The target is a Tox-REase-2 domain-containing protein from Cyanophyceae, possibly a single domain of it: MSESIENWIKALPKRSTPTYSQRYQFQIKYCGTEEIQVKDGGEQIWADGINTQTGELLEAKFVDNPTNSPYVSGSNIPPFIRTKIVNDVENEFRRYAAVINDPNTPVESLQVIVNIQEAVPFFENLLKKYNIQGHVVVRF

The starting nanobody, numbered sequentially rather than by an antibody scheme, is: EVQLVESGGGLVQTGDSLRLSCAASGSTPGIELMAWFRQAPGKQRELVARVESDGSIYYADFAKVRFTISRDTAKQTVYLQMSSLRPEDTAVYYCAVLNDDSLYWGQGTQVTVSS

Folding the sequences together gives this model.
């Protein structure tokens, strides 16, 4: 083991963009108050948090309204908006995969945290599509 | 978290102009696009125009010539200038805002164009 995850994080950029939104409150409740720019596998991405004991990167995905969510099968979201959001999220997961699958990073997996059960299949399919170790949990 | 207030609808005659406004308020740090949709009775809601955060603008084919979308970023407000209105433009016009991967809809404003 080269360095602890805590030492690895020390050198990485951090940011906080506080708001009063339910989305931000959900993120800080389950992922912490600082996003961390994790790197490697030739990629970089702002993770919502990291569990330093398990090596899990943390990503919160809050759904305001299931009837308009691209993460919910059969929702009423206009197709061009669904495509735009899905493309952004797939790019995020591609970058997470690069970082996690790099053997030189101490992070090993991704925990995706959602607030509704209906969003779980979407993110489970992304974890499989991009070969990411991890799982999806529902939190309130 | 985002609240949308639409205004400017009404009853007008063929050939008239109207300007719709939609103000976004609340927690809006991540607005990616603002758009106008419309829904005529018995029809599906359809895109009229949208403006993206980089200033890119897109129009539906029926709107390209007669309608103009614009945005006041300081006020977080989107406008739809409608000219040469026709009875076929009669619909409820809805403002939509994509903020932080969440889509928000206004309550809609009725536009009625008499022949």
């Amino acid at each position: 083991m080269s360095e602890s995850i805590e030492n690895w994080i020390k050198a990485l950029p951090k940011r906080s963009t506080p708001t009063y939104s339910q989305r931000y409150q959900f993120q800080i409740k389950y992922c912490g108050t600082e996003e961390i720019q994790v790197k490697d596998g030739g990629e970089q991405i702002w993770a919502d948090g990291i569990n330093t004991q398990t090596g899990e990167l943390l990503e919160a995905k809050f759904v305001d309204n299931p009837t308009n969510s691209p993460y919910v099968s059969g929702s009423n979201i206009p197709p061009f908006i669904r495509t735009k959001i899905v493309n952004d999220v797939e790019n995020e997961f591609r970058r997470y995969a690069a970082v996690i699958n790099d053997p030189n990073t101490p992070v090993e997996s991704l925990q995706v945290i959602v607030n509704i059960q209906e969003a779980v299949p979407f993110f489970e399919n992304l974890l499989k599509k991009y070969n990411i170790q991890g799982h999806v949990v529902v939190r309130f | 978290e985002v609240q949308l207030v639409e205004s400017g609808g009404g009853l007008v005659q063929t050939g008239d102009s109207l300007r719709l406004s939609c103000a976004a308020s609340g927690s809006t740090p991540g607005i990616e696009l603002m758009a106008w949709f419309r829904q005529a009775p018995g029809k599906q809601r359809e895109l009229v125009a949208r403006v993206e955060s980089d200033g890119s603008i897109y129009y539906a084919d029926f709107a390209k010539v007669r309608f103009t979308i614009s945005r006041d970023t300081a006020k977080q407000t989107v406008y739809l200038q409608m000219s040469s209105l026709r009875p076929e433009d009669t619909a409820v016009y809805y403002c939509a805002v994509l903020n932080d991967d969440s889509l928000y809809w206004g309550q809609g404003t009725q536009v009625t164009v008499s022949s």

Every structure here, and every gain, loss or tie, is a computed estimate rather than a measurement.

## Candidate 1: S102R/L103K

In the binder's CDR3, S102 hydrogen-bonds to target R23, and L103 lies against target P78 and I81. What happens when both become positively charged?

The candidate ranks far worse than its parent, the starting design, and is dropped. The model cannot place it on the target with confidence. R102 may repel R23, and K103 may suit a hydrophobic patch poorly, but their effects cannot be separated.

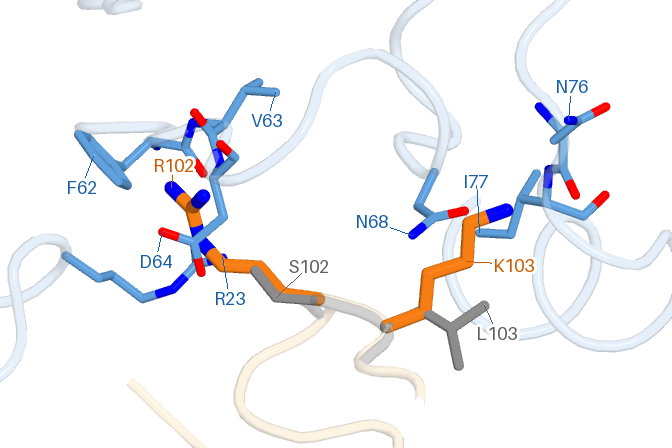
S102R/L103K is overlaid on the parent's pose near target R23, D64 and I77, with old side chains gray, new ones orange and target residues blue. These views use one predicted model apiece and draw its polar contacts as dashes; the text goes by what most predictions agree on, which may be fewer bonds.

## Candidate 2: E32D/D100W

Binder E32, in CDR1, sits near the like charge of target D88, while D100, in CDR3, forms a salt bridge with target R23. How do a shorter acid and a large aromatic fare?

They bring a predicted gain, and this candidate becomes the parent. D32 grazes target K84, and W100 rests against R23. Binder D101 takes over the salt bridge, hydrogen-bonds to target Y71 and escapes its own clash of charge with D88, although binder L33 loses K84. Less repulsion and a broad ring against arginine could both contribute.

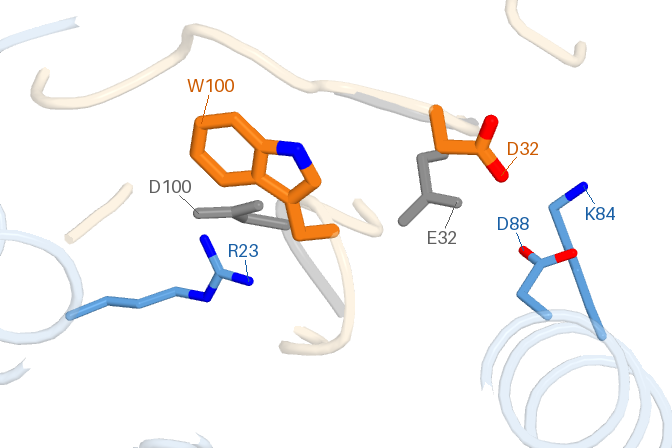
E32D/D100W is shown with target R23, K84 and D88.

## Candidate 3: L33Q

L33, in the binder's CDR1, only brushes target F80. Can polar glutamine take its place?

The candidate scores far below the parent. Q33 lies against target K84, while binder L98 loses that contact. This exchange hardly explains so large a drop. Leucine may help organize the binder's own hydrophobic surface.

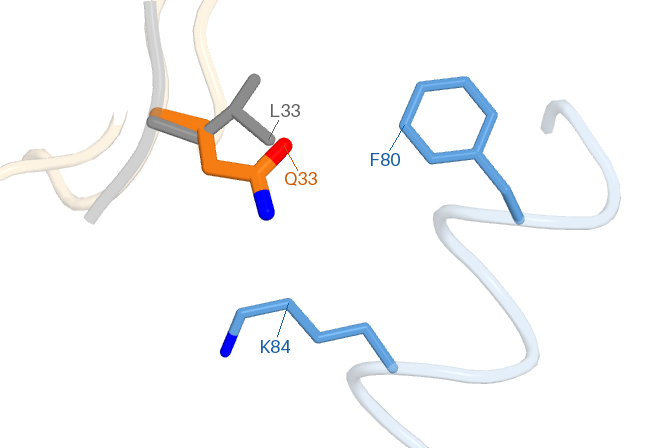
L33Q is shown with target F80 and K84.

## Candidate 4: D101S

Binder D101 pairs with target R23, hydrogen-bonds to Y71 and touches both Y71 and I85. Is a small, neutral hydrogen-bonding residue enough here?

The modelled interaction gets much weaker. S101 keeps its contacts with Y71, and binder S102 gains a hydrogen bond to target D64, but the salt bridge and the I85 contact disappear. A hydrogen bond alone apparently cannot replace aspartate's charge and shape.

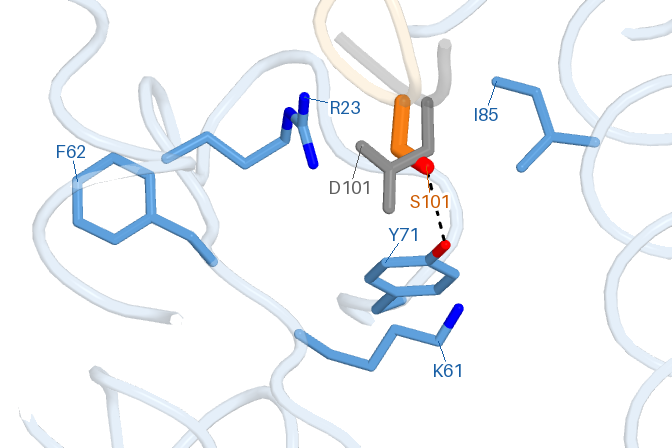
D101S is shown with target R23, Y71 and I85.

## Candidate 5: R50L/D101F

Binder R50, in CDR2, rests on target F80, and D101 engages target R23, Y71 and I85. What follows if both turn hydrophobic?

The result is far inferior by the score, and no reliable bound arrangement emerges. Phenylalanine cannot supply aspartate's polar bonds, and leucine lacks arginine's reach toward the F80 ring. Either could be responsible.

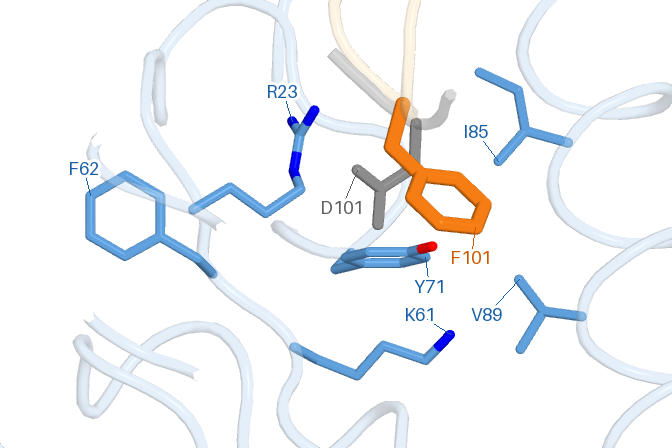
D101F is shown with target R23, Y71, I85 and V89.

## Candidate 6: S27R/L103K

S27, in the binder's CDR1, lightly touches target T19 and S21, while L103 contacts target N68, P78 and I81. How does this pair of basic replacements do?

It ranks far worse, with its position on the target left uncertain. Both candidates containing L103K have now behaved this way. That suggests the patch disfavors a charge, although the lysine is never tested alone.

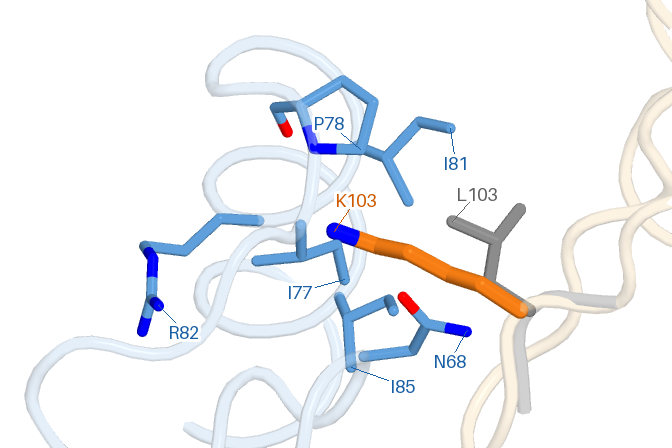
L103K is overlaid on the parent's pose beside target N68, I77, P78 and I81.

## Candidate 7: P29F/D101S

Binder P29, in CDR1, has no lasting contact with the target, whereas D101 bonds to target R23 and Y71. What does phenylalanine at 29 do alongside serine at 101?

The pair gives a large predicted loss. F29 makes no stable contact either, and S101 touches only target I85. Since D101S alone causes a large drop, it probably accounts for this one.

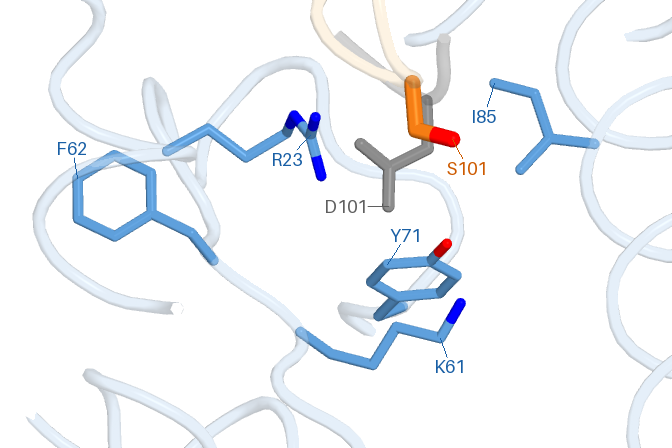
D101S is shown among target R23, F62, Y71 and I85.

## Candidate 8: P29S/E52W

Binder P29 lacks a stable target contact, and E52, in CDR2, makes a salt bridge with target K84. What comes of serine at 29 and tryptophan at 52?

This candidate is superior by the score and becomes the parent. S29 remains unengaged, while W52 covers target F80 and K84. Binder L33 settles against target F80 and I81, L103 trades target P78 for I77, and L98 loses K84. A wider hydrophobic surface against the target helix plausibly outweighs the salt bridge, though removing the proline may also matter.

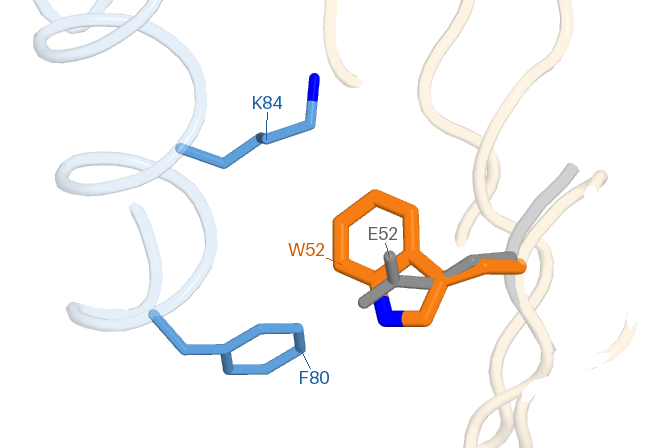
E52W is shown with target F80 and K84.

## Candidate 9: S27N

Binder S27 now lies against target S21. Does a somewhat larger polar side chain make a difference?

The candidate scores about level with the parent, which is retained. N27 touches the same serine, and binder Y104 adds contact with target D64. Position 27 seems to accept either small polar residue.

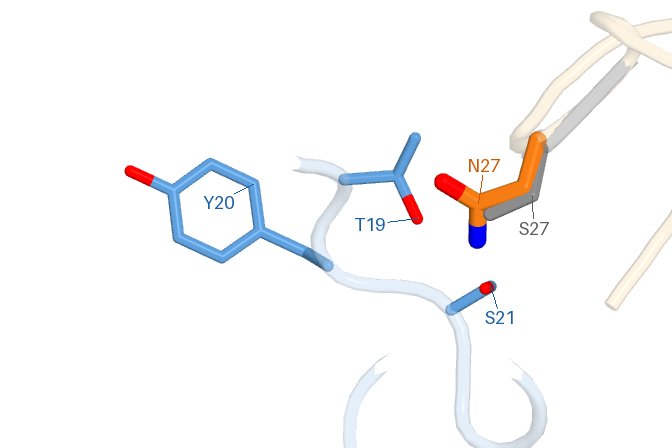
S27N is shown with target T19, Y20 and S21.

## Candidate 10: R50Q/D101A

Binder R50 contacts target F80. In this parent, D101 touches and hydrogen-bonds to target Y71, without a steady salt bridge. What is the effect of neutralizing both?

The modelled interaction gets much weaker. Q50 still reaches F80 and binder L103 regains target P78, but A101 leaves Y71 and touches I85. Losing aspartate is a likely cause, though glutamine may also be a poorer partner for an aromatic ring than arginine is.

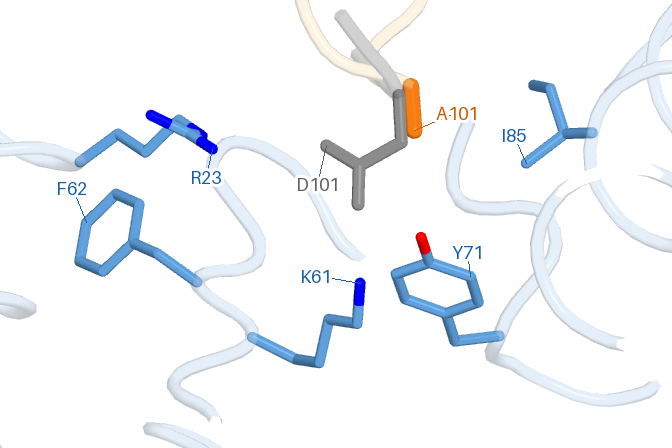
D101A is shown with target R23, Y71 and I85.

## Candidate 11: S102N

Binder S102 now hydrogen-bonds to target D64. How does asparagine compare?

It scores above the parent and is carried forward. N102 lies against D64 and hydrogen-bonds to the backbone of target F62 and D64, while binder Y104 also packs against D64. This gain belongs to a single change. The amide reaches farther than a hydroxyl and has separate donor and acceptor groups, which probably suits the loop's exposed backbone.

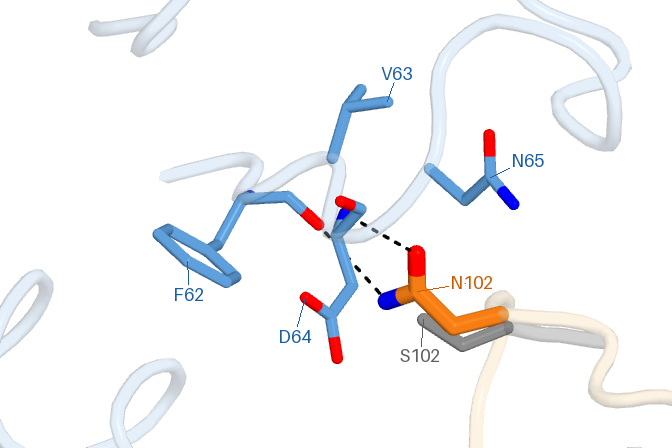
S102N is shown with target F62, V63, D64 and N65.

## Candidate 12: S29R/L33F

Binder S29 skims target T19, and L33 sits against target F80 and I81. What do larger side chains do at these CDR1 positions?

The candidate ranks worse. R29 reaches target T17 and binder L98 regains target K84, but F33 keeps only I81, and binder W52 also loses F80. The rigid phenylalanine may disturb the packing around F80, although the arginine could share the blame.

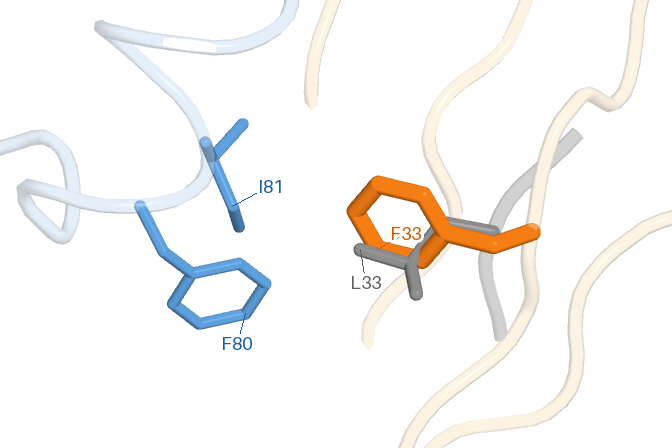
L33F is shown with target F80 and I81.

## Candidate 13: R50S/L98A

Binder R50 meets target F80, while L98, in CDR3, meets target I81 and I85. What happens when both shrink?

The outcome is a predicted loss. Neither S50 nor A98 holds a target contact, and binder L33 slips off F80. The short side chains probably leave the hydrophobic face of the helix poorly covered.

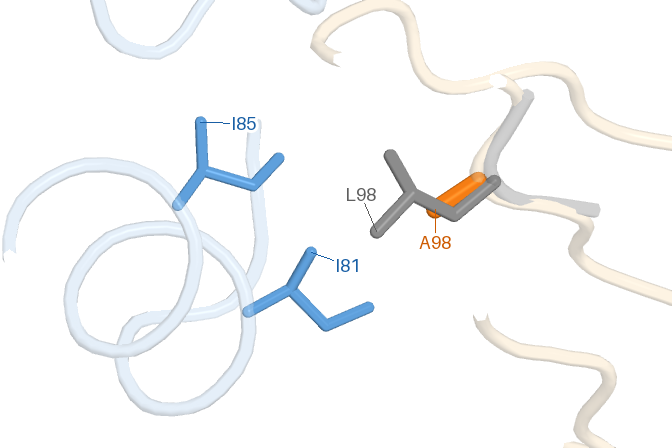
L98A is shown with target I81 and I85.

## Candidate 14: S27I/Y104R

Binder S27 touches target S21, and Y104, in CDR3, lies against target D64 and hydrogen-bonds to it. How do isoleucine at 27 and arginine at 104 perform?

Together they are inferior by the score. R104 forms a salt bridge with D64, and binder D101 recovers one with target R23. However, I27 loses S21, and other binder contacts lapse: D32's salt bridge with target K84, W100's contact with R23 and N102's bond to the target F62 backbone. The new charge pairs apparently do not make up for the wider disruption, which could stem from either change.

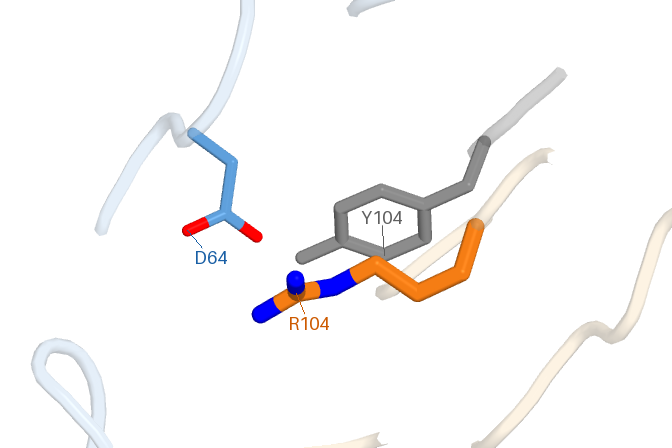
Y104R is shown with target D64.

## Candidate 15: S27N/D101M

Binder S27 contacts target S21, and D101 hydrogen-bonds to target Y71. What results from pairing asparagine at 27 with a flexible, hydrophobic methionine at 101?

The candidate scores below the parent. N27 keeps S21, while M101 leaves Y71 for target I85 and V89, and binder D32 ends up near the like charge of target D88. S27N made little difference in an earlier parent, so methionine is the likelier cause.

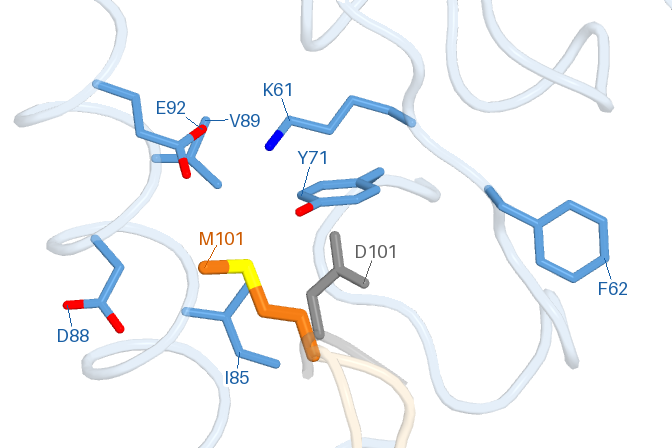
D101M is shown with target Y71, I85, D88 and V89.

## Candidate 16: W100Y/D101F

Binder W100 rests against target R23, next to D101 and its bond to target Y71. How do tyrosine and phenylalanine fare in their places?

The predicted loss is large. Y100 still meets R23, but F101 abandons Y71 for target I85 and D88. This fits the other replacements of D101, although the smaller ring at 100 may add to the cost.

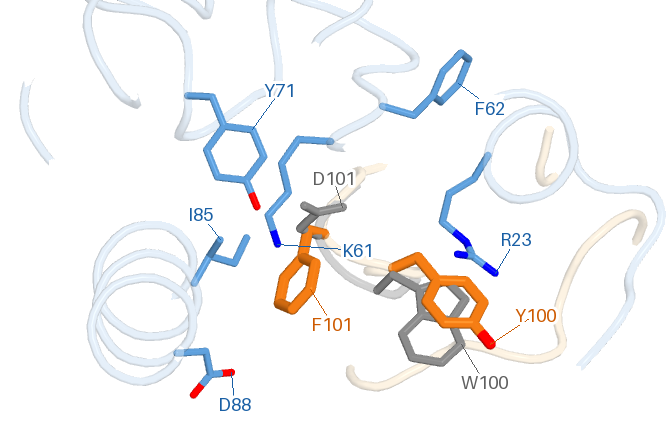
W100Y/D101F is shown with target R23, Y71, I85 and D88.

## The resulting design

Candidate 11 is the best overall. It carries P29S/E32D/E52W/D100W/S102N, ranks far better than the starting nanobody and has a confidently predicted interface.

Its sequence is: EVQLVESGGGLVQTGDSLRLSCAASGSTSGIDLMAWFRQAPGKQRELVARVWSDGSIYYADFAKVRFTISRDTAKQTVYLQMSSLRPEDTAVYYCAVLNWDNLYWGQGTQVTVSS

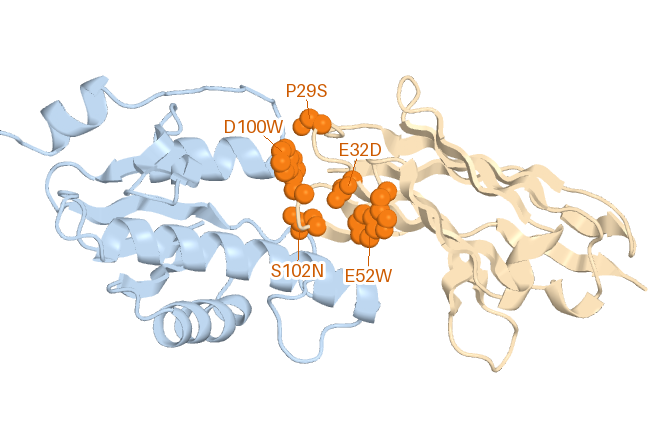
The final complex is shown with the target pale blue, the binder pale orange and side chains that differ from the start as orange spheres.

## What this target wants

The predictions favor broad coverage of the target's hydrophobic patch around I77, P78, F80, I81 and I85. Binder L33, L98 and L103 supply aliphatic side chains, W52 and the long R50 lie against F80, and framework F37, L47 and W105 complete the surface. Tryptophans at binder 52 and 100, facing target K84 and R23, appear in improved candidates, though each arrives with a second change.

The favored polar contacts are specific: binder D101 to target Y71, N102 to the backbone of target F62 and D64, Y104 to target D64, and D32 to target K84. Single changes give the clearest support for leucine at 33, aspartate at 101 and asparagine at 102, while position 27 accepts serine or asparagine.

Above all, the predictions argue against replacing D101 or putting glutamine at 33. Paired changes also caution against lysine at 103, phenylalanine at 33, shortening 50 or 98, and trading Y104 for a salt bridge.